The target is the TrpR like protein YerC/YecD from Alphaproteobacteria.

Target sequence: MASPSEPLSRDLLLEQLSDALLVPTDHAEMAALLSDLCTPAELHSLAERWQVARLLDTTDKSYREIHDDTGVSTTTIVRVARFLKHEPHLGYRRTLDAVKSRQNKGARDVR

Starting minibinder sequence: QSSGSRRARYERAERQLNREFERFAERTLGEMEREFIAAGPDSAEEEAEMFAELDRIFQEFLDAMDAYMAQLQ

Structure prediction before any mutation:
Amino acid sequence: MASPSEPLSRDLLLEQLSDALLVPTDHAEMAALLSDLCTPAELHSLAERWQVARLLDTTDKSYREIHDDTGVSTTTIVRVARFLKHEPHLGYRRTLDAVKSRQNKGARDVR
Amino acid sequence: QSSGSRRARYERAERQLNREFERFAERTLGEMEREFIAAGPDSAEEEAEMFAELDRIFQEFLDAMDAYMAQLQ
């Protein structure tokens, strides 16, 4: 029986979650998985961080302007900005670039 | 064109204060994160209290900026 104080490592847990997140193949499947994994507050917080990352990447708005426009807390904005500036994992940068690339292709194939 | 000069000074002050806030916020958050790691990893309540304090500190800085900028109008 596994010790209660030493379950799976954080790295292994992240790997398993990442594997699960790669299974959904459309928005509806991803929304279902995220909604099951997250409380409503957790999901909202994740969505807010992504909105801030997009605004910091695509505009010249100050942290104050972003707060005024979105209602996202200044602390959250600063945390996202530091991750974008220091790029500890490159997760925001790579995803922002990929989403922009899909939007450019989608614009050519406008429905 | 004195109104144009006032507008230009206002805009320069606003940009400068925004940059100062951003530098201050980055340093303060970095210090808070280091202290949080050193002080203890186990309390979600302590973490929430630390970030609530950071929100208060940032809001105080922003309120001071607003007061200063209001004097320039």
């Amino acid at each position: 029986m596994a010790s209660p104080s030493e379950p799976l490592s954080r790295d292994l847990l992240l790997e398993q979650l990442s594997d699960a997140l790669l299974v959904p193949t459309d928005h509806a499947e991803m929304a279902a998985l995220l909604s099951d994994l997250c409380t409503p507050a957790e999901l909202h917080s994740l969505a807010e961080r992504w909105q801030v990352a997009r605004l910091l990447d695509t505009t010249d708005k100050s942290y104050r302007e972003i707060h005024d426009d979105t209602g996202v807390s200044t602390t959250t904005i600063v945390r996202v900005a530091r991750f974008l500036k220091h790029e500890p994992h490159l997760g925001y940068r790579r995803t922002l670039d990929a989403v922009k690339s899909r939007q450019n292709k989608g614009a050519r194939d406008v429905r | 064109q004195s109104s144009g000069s006032r507008r230009a000074r206002y805009e320069r002050a606003e940009r400068q204060l925004n940059r100062e806030f951003e530098r201050f916020a980055e340093r303060t958050l970095g210090e808070m994160e280091r202290e949080f790691i050193a002080a203890g990893p186990d309390s979600a309540e302590e973490e929430a209290e630390m970030f609530a304090e950071l929100d208060r500190i940032f809001q105080e800085f922003l309120d001071a900026m607003d007061a200063y900028m209001a004097q320039l109008q």

None of these binders has been made or assayed, so every structure and every effect on binding is a prediction.

What does E26W/L62Y/D66Y do to the starting binder, our first reference?

Predicted binding is weaker, so the changes are dropped. In the reference, binder E26 and D66 form salt bridges with target K85 and R64, respectively, while binder L62 only grazes target R64 and T74. Aromatic rings cannot make those bridges, but the variant has no reliable modelled position, and no single change can be blamed.

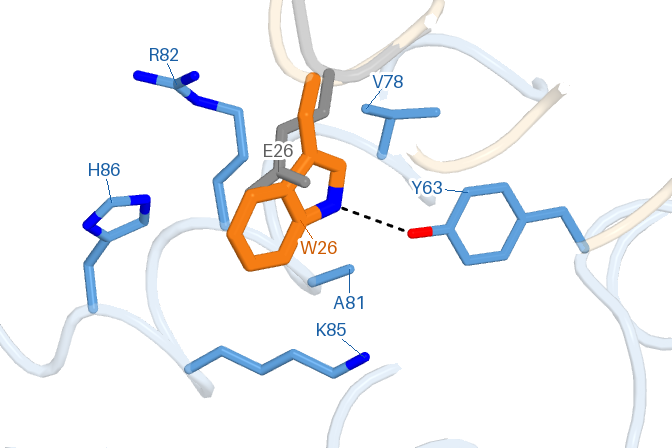
E26W near target Y63, R82 and K85, with the old side chain gray, the new one orange and target residues blue. Here and below, any dashes link polar atoms that lie close in one sampled model; the discussion ignores those that don't recur across predictions.

How does L29H/L62F compare with the starting binder?

Predicted affinity rises, and this variant becomes the reference. Binder H29 keeps the leucine's packing against target V78, R79 and R82 and adds a hydrogen bond to R82. Binder F62 rests against target R64 and T74, which leucine hardly reached. Elsewhere, binder E33 gains a salt bridge to target R79, while binder F51 loses touch with it. Either the new polar contacts or the larger ring could account for the gain.

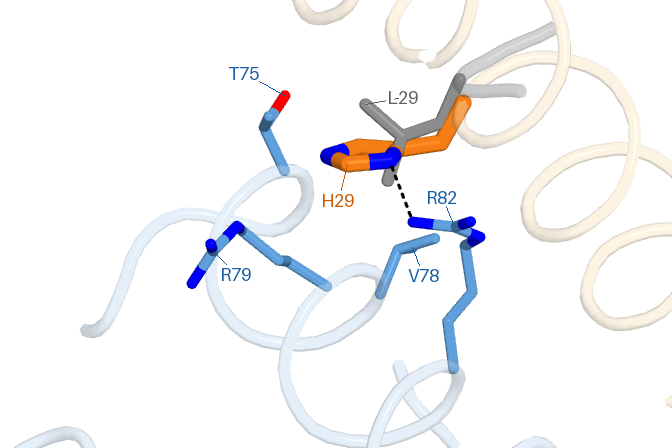
L29H beside target V78, R79 and R82.

What follows from E22L, in the binder's first helix?

Predicted affinity falls sharply, and the reference stands. Binder E22 lies against target Y63 and hydrogen-bonds to its backbone. With leucine, the binder cannot be placed with confidence, which suggests that this site suits a polar side chain better than a purely hydrophobic one.

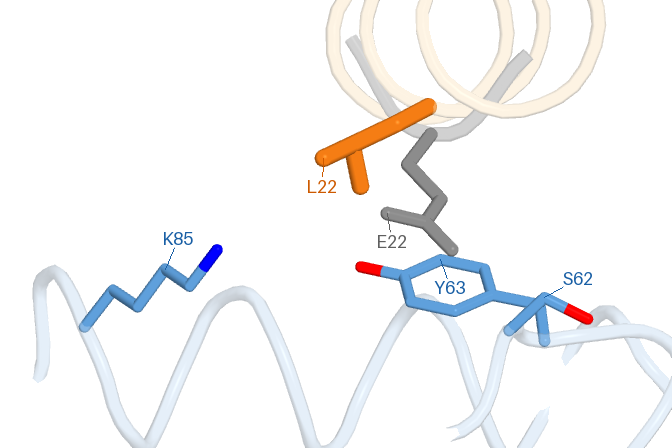
E22L with target S62, Y63 and K85.

Suppose the changes are E22I/E26K. What happens?

Predicted binding is much weaker, and neither is kept. In the reference, both glutamates hydrogen-bond to target Y63, and binder E26 also pairs with target K85. Isoleucine has no polar group, and lysine would bring like charges together. Both explanations are tentative, since no dependable complex emerges.

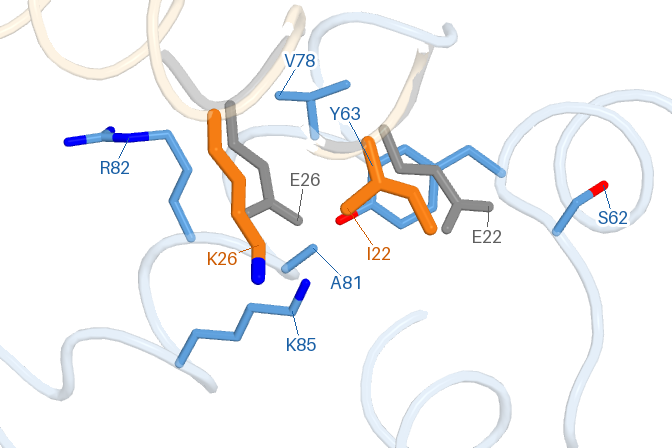
E22I/E26K laid onto the reference's pose, near target Y63, R82 and K85.

What is the effect of E26L alone?

Predicted binding is much stronger, making this the new reference. Binder position 26 gives up its hydrogen bond to target Y63 and its salt bridge with target K85, and the leucine instead nestles against target A81, R82 and H86. A methyl group, an arginine's carbon stem and a histidine ring apparently offer a surface where nonpolar packing is worth more than the lost polar contacts.

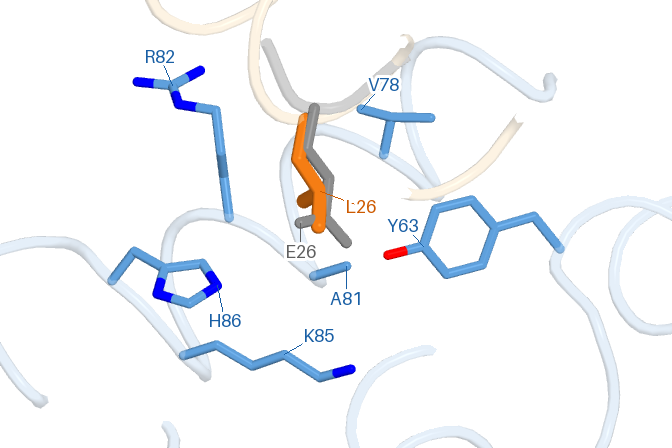
E26L among target Y63, A81, R82, K85 and H86.

How does the binder fare with E22N/F36Y/F51N?

Predicted affinity rises, and all three changes pass into the reference. Binder N22 touches target Y63, as the glutamate did, and binder residue 36 has no lasting target contact before or after. In the second helix, binder F51 lay against target T75 and R79, whereas N51 meets only T75. These contacts do not explain the gain.

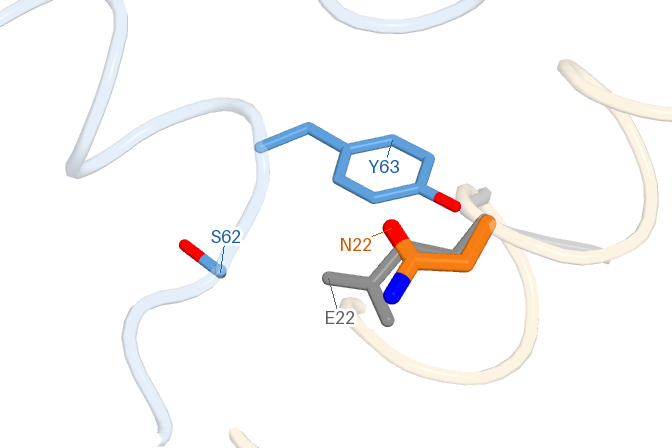
E22N next to target S62 and Y63.

What comes of L54A, in the second helix?

The result is weaker predicted binding, so leucine stays. Both side chains reach target T75, but alanine probably covers less of it. Binder L26 also shifts from target H86 toward Y63 and K85, so the effect may extend beyond the changed site.

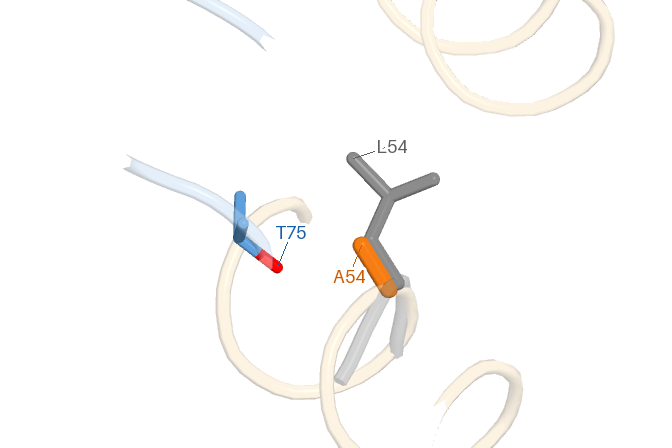
L54A beside target T75.

Where does N22Y/L54F leave predicted affinity?

It falls steeply, and the variant is set aside. In the reference, binder N22 meets target Y63 and binder L54 meets target T75. Aromatic rings may be too bulky at either site, though without a trustworthy model of the complex their contacts are unknown.

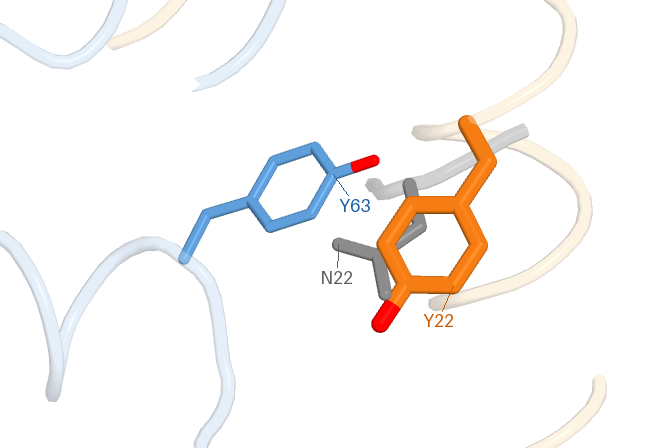
N22Y alongside target Y63.

What happens with F21I/F58R, one change in each helix?

Predicted binding is far weaker, and both phenylalanines are retained. Binder F21 sits against target Y63 and T74, while binder F58 covers target T74, T75 and V78. The variant finds no convincing placement. Plausibly, isoleucine supplies too little surface, or arginine brings a charge into a patch better suited to a nonpolar ring.

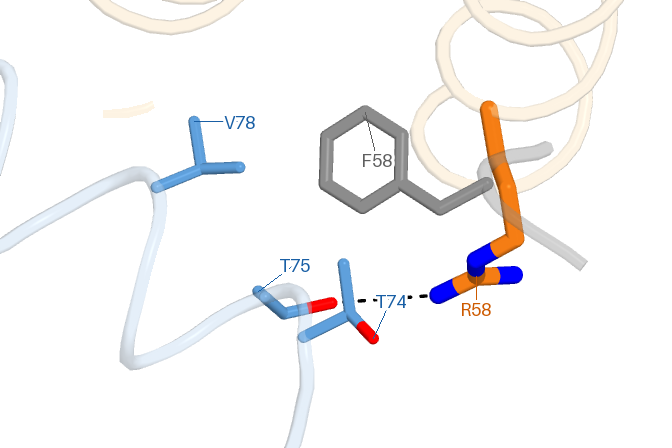
F58R with target T74, T75 and V78.

And what about F58L by itself?

Predicted affinity falls a long way, leaving the reference as it is. Leucine still touches target T74 but loses the ring's contacts with T75 and V78, and binder L26 moves from target H86 to Y63. Hydrophobic character alone seems insufficient here: the breadth of phenylalanine probably lets it span the methyl groups of the threonines and valine.

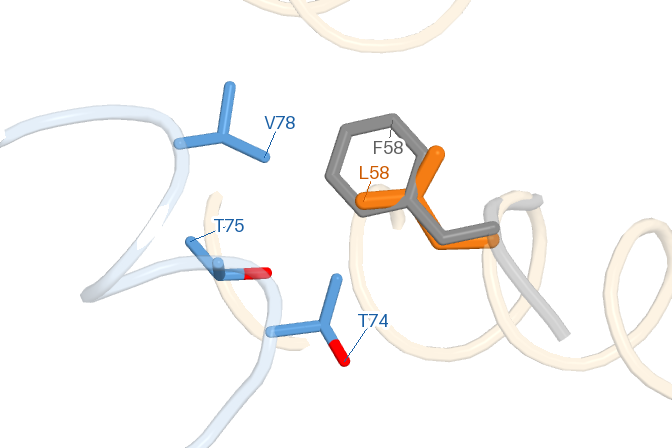
F58L facing target T74, T75 and V78.

What does H29L, a return to the starting residue, do?

It makes predicted binding weaker, so histidine remains. Leucine preserves the packing against target V78, R79 and R82 but cannot hydrogen-bond to R82. Binder N22 and N51 gain hydrogen bonds, while binder D55 loses one to target T75 and binder F62 loses contact with target T74. Histidine thus appears to contribute in its own right, perhaps by combining packing with a well-placed polar group.

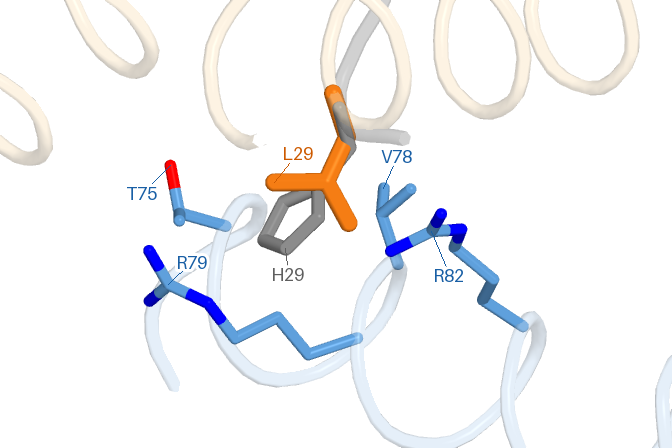
H29L near target V78, R79 and R82.

How does N22E, another reversion, turn out?

Predicted affinity is about the same, and the reference keeps N22. Glutamate maintains the contact with target Y63 and adds a hydrogen bond to its backbone, while binder D42 gains a salt bridge with target R10. These additions bring no clear benefit. The earlier gain from E22N/F36Y/F51N therefore probably owes more to one or both of the other changes.

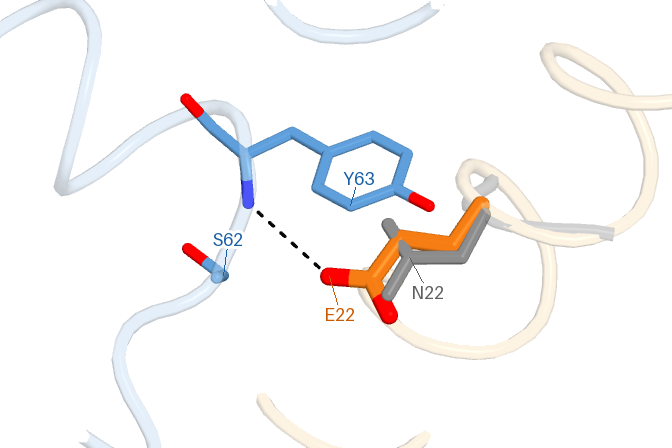
N22E beside target S62 and Y63.

What if the change is N22Q?

Predicted binding is essentially unchanged, and so is the reference. Glutamine leans on target Y63 just as asparagine does. With glutamate also accepted, and leucine disfavored in an earlier reference, polarity seems to matter more at binder position 22 than charge or exact length.

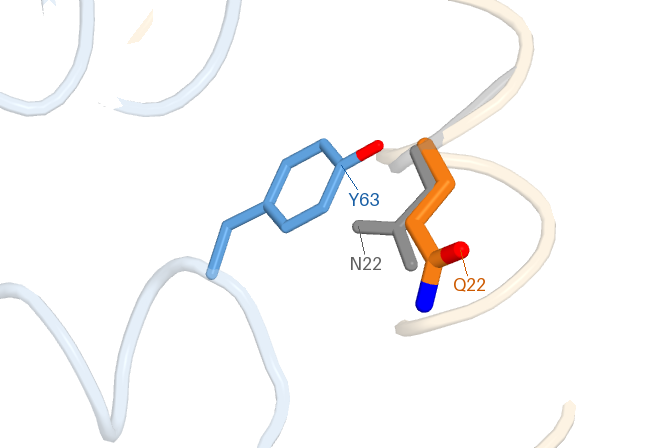
N22Q with target Y63.

How does H29Q compare with the reference?

Predicted affinity falls, and the change is discarded. Glutamine hydrogen-bonds to the backbone of target T75 and touches T75 and V78, giving up histidine's contacts with target R79 and R82. Binder L54 and D55 also lose contacts with target T75. Both leucine and glutamine lack the bond to target R82, which suggests that the partner of a hydrogen bond matters here.

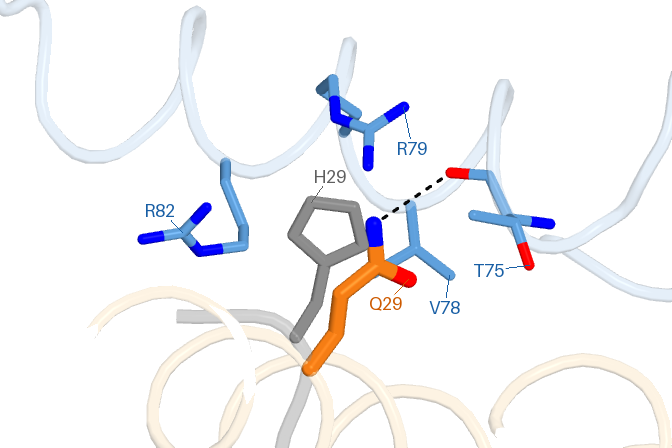
H29Q among target T75, V78, R79 and R82.

What results from E33G/F62N?

Much weaker binding is predicted, so neither change carries forward. Glycine removes the salt bridges from binder E33 to target R79 and R82, and may also loosen the helix. Binder N62 still reaches target R64 but loses the ring's contact with target T74. Either loss could matter, and this variant cannot separate them.

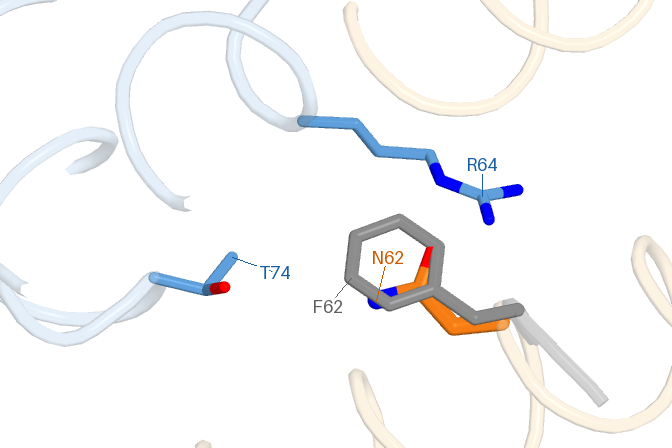
F62N next to target R64 and T74.

Which way, if any, does L26D/F62L move predicted affinity?

It falls markedly, and the reference holds. Binder D26 hydrogen-bonds to target Y63 and abandons the leucine's patch on target A81, R82 and H86. Binder L62 touches target R64 but no longer T74. The result fits the earlier preference for leucine over an acid at position 26, although the lost ring at 62 may share the blame.

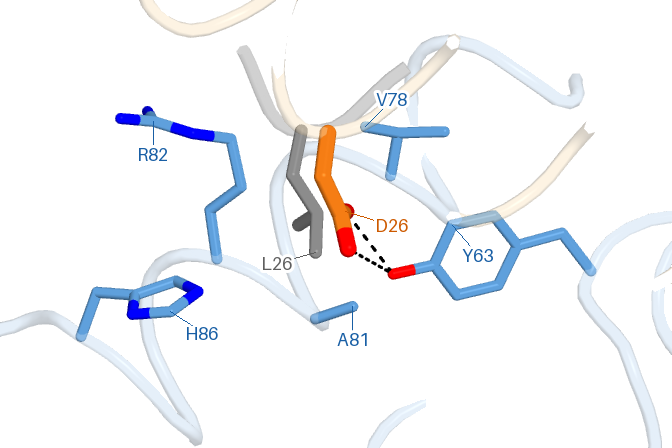
L26D with target Y63, A81, R82 and H86.

What do the first-helix changes N18A/F21L/G30D produce?

Predicted binding is far weaker, and all three are dropped. In the reference, binder N18 meets target S62, binder F21 meets target Y63 and T74, and binder G30 just brushes target R82. The smaller side chains at 18 and 21 may sacrifice packing, but the variant's placement is too uncertain to identify a cause.

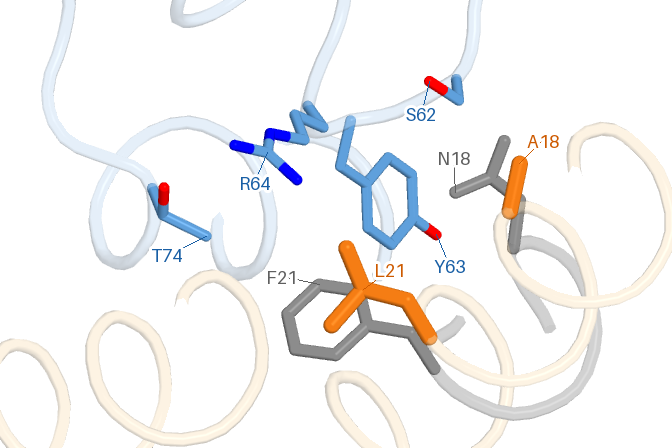
N18A/F21L near target S62, Y63 and T74.

How does the binder respond to G30W/D66Q?

Its predicted affinity falls greatly, so the reference is kept. Binder W30 presses against target R82, which glycine scarcely reached, but binder H29 loses its packing there and binder L26 leaves target H86. Binder Q66 has no stable contact to replace the aspartate's salt bridge with target R64. Crowding, the missing charge pair or both may be responsible.

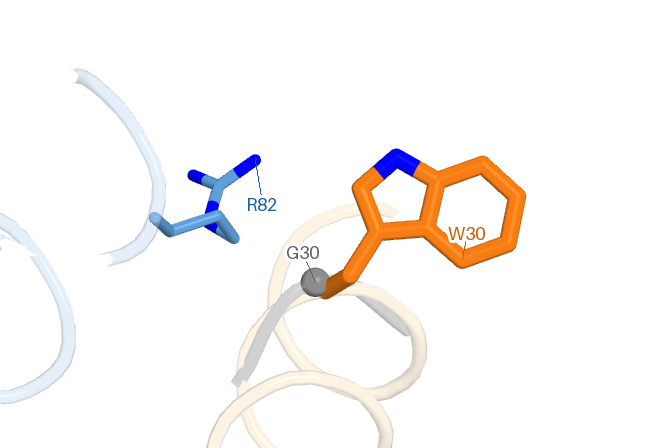
G30W beside target R82.

What is the outcome of F21W/H29R?

Predicted binding is much weaker, and the variant is not adopted. No well-defined complex is obtained. Tryptophan may overfill the space binder F21 occupies against target Y63 and T74. Arginine, replacing the histidine that hydrogen-bonds to target R82, would put a positive charge beside target R79 and R82.

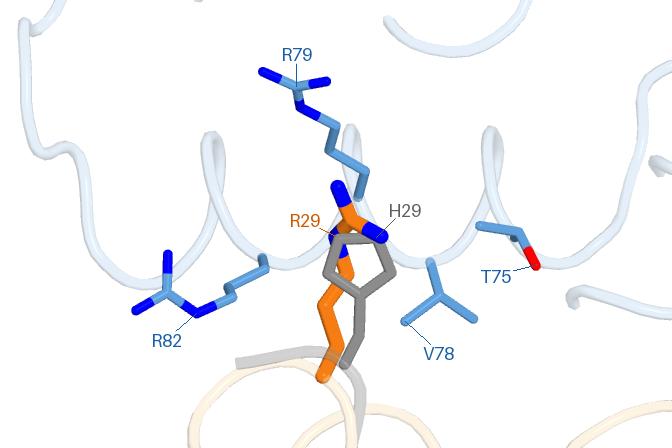
H29R with target V78, R79 and R82.

The best design overall carries E22N/E26L/L29H/F36Y/F51N/L62F. Its predicted binding is much stronger than that of the starting binder, and its interface is modelled with confidence.

Final sequence: QSSGSRRARYERAERQLNREFNRFALRTHGEMEREYIAAGPDSAEEEAEMNAELDRIFQEFFDAMDAYMAQLQ

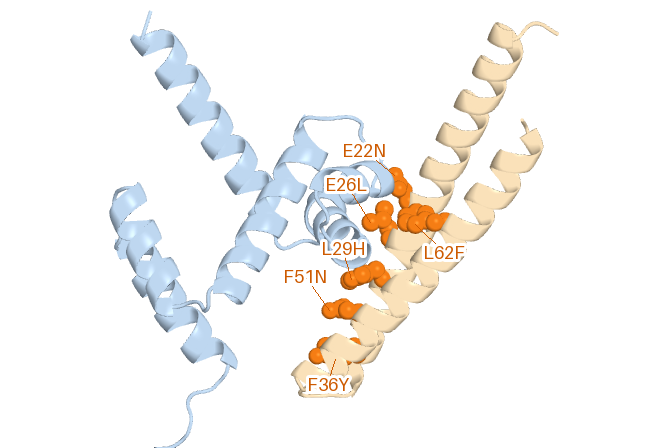
The final complex, with the target pale blue, the binder pale orange and side chains that differ from the start as orange spheres.

Against this target, the predictions favor nonpolar packing from both binder helices. Phenylalanines at binder positions 21, 58 and 62 surround target T74 and extend to Y63, R64, T75 and V78, with the clearest evidence for F58. Leucine is favored at binder position 26, against target A81, R82 and H86, and over alanine at 54, against target T75.

Around that packing, they favor histidine at binder position 29, hydrogen-bonded to target R82, and asparagine, glutamine or glutamate at 22, beside target Y63. The best model also pairs binder E33 with target R79 and R82, binder D66 with target R64, and binder D55 with target T75, though no variant isolates these acids.

The predictions argue against shrinking binder residues 54 or 58, placing leucine at 22, or returning an acid to 26. More tentatively, since the evidence comes from combined changes, they discourage extra bulk at 21, 22, 30 or 54 and positive charges at 26, 29 or 58, which face an arginine-rich part of the target.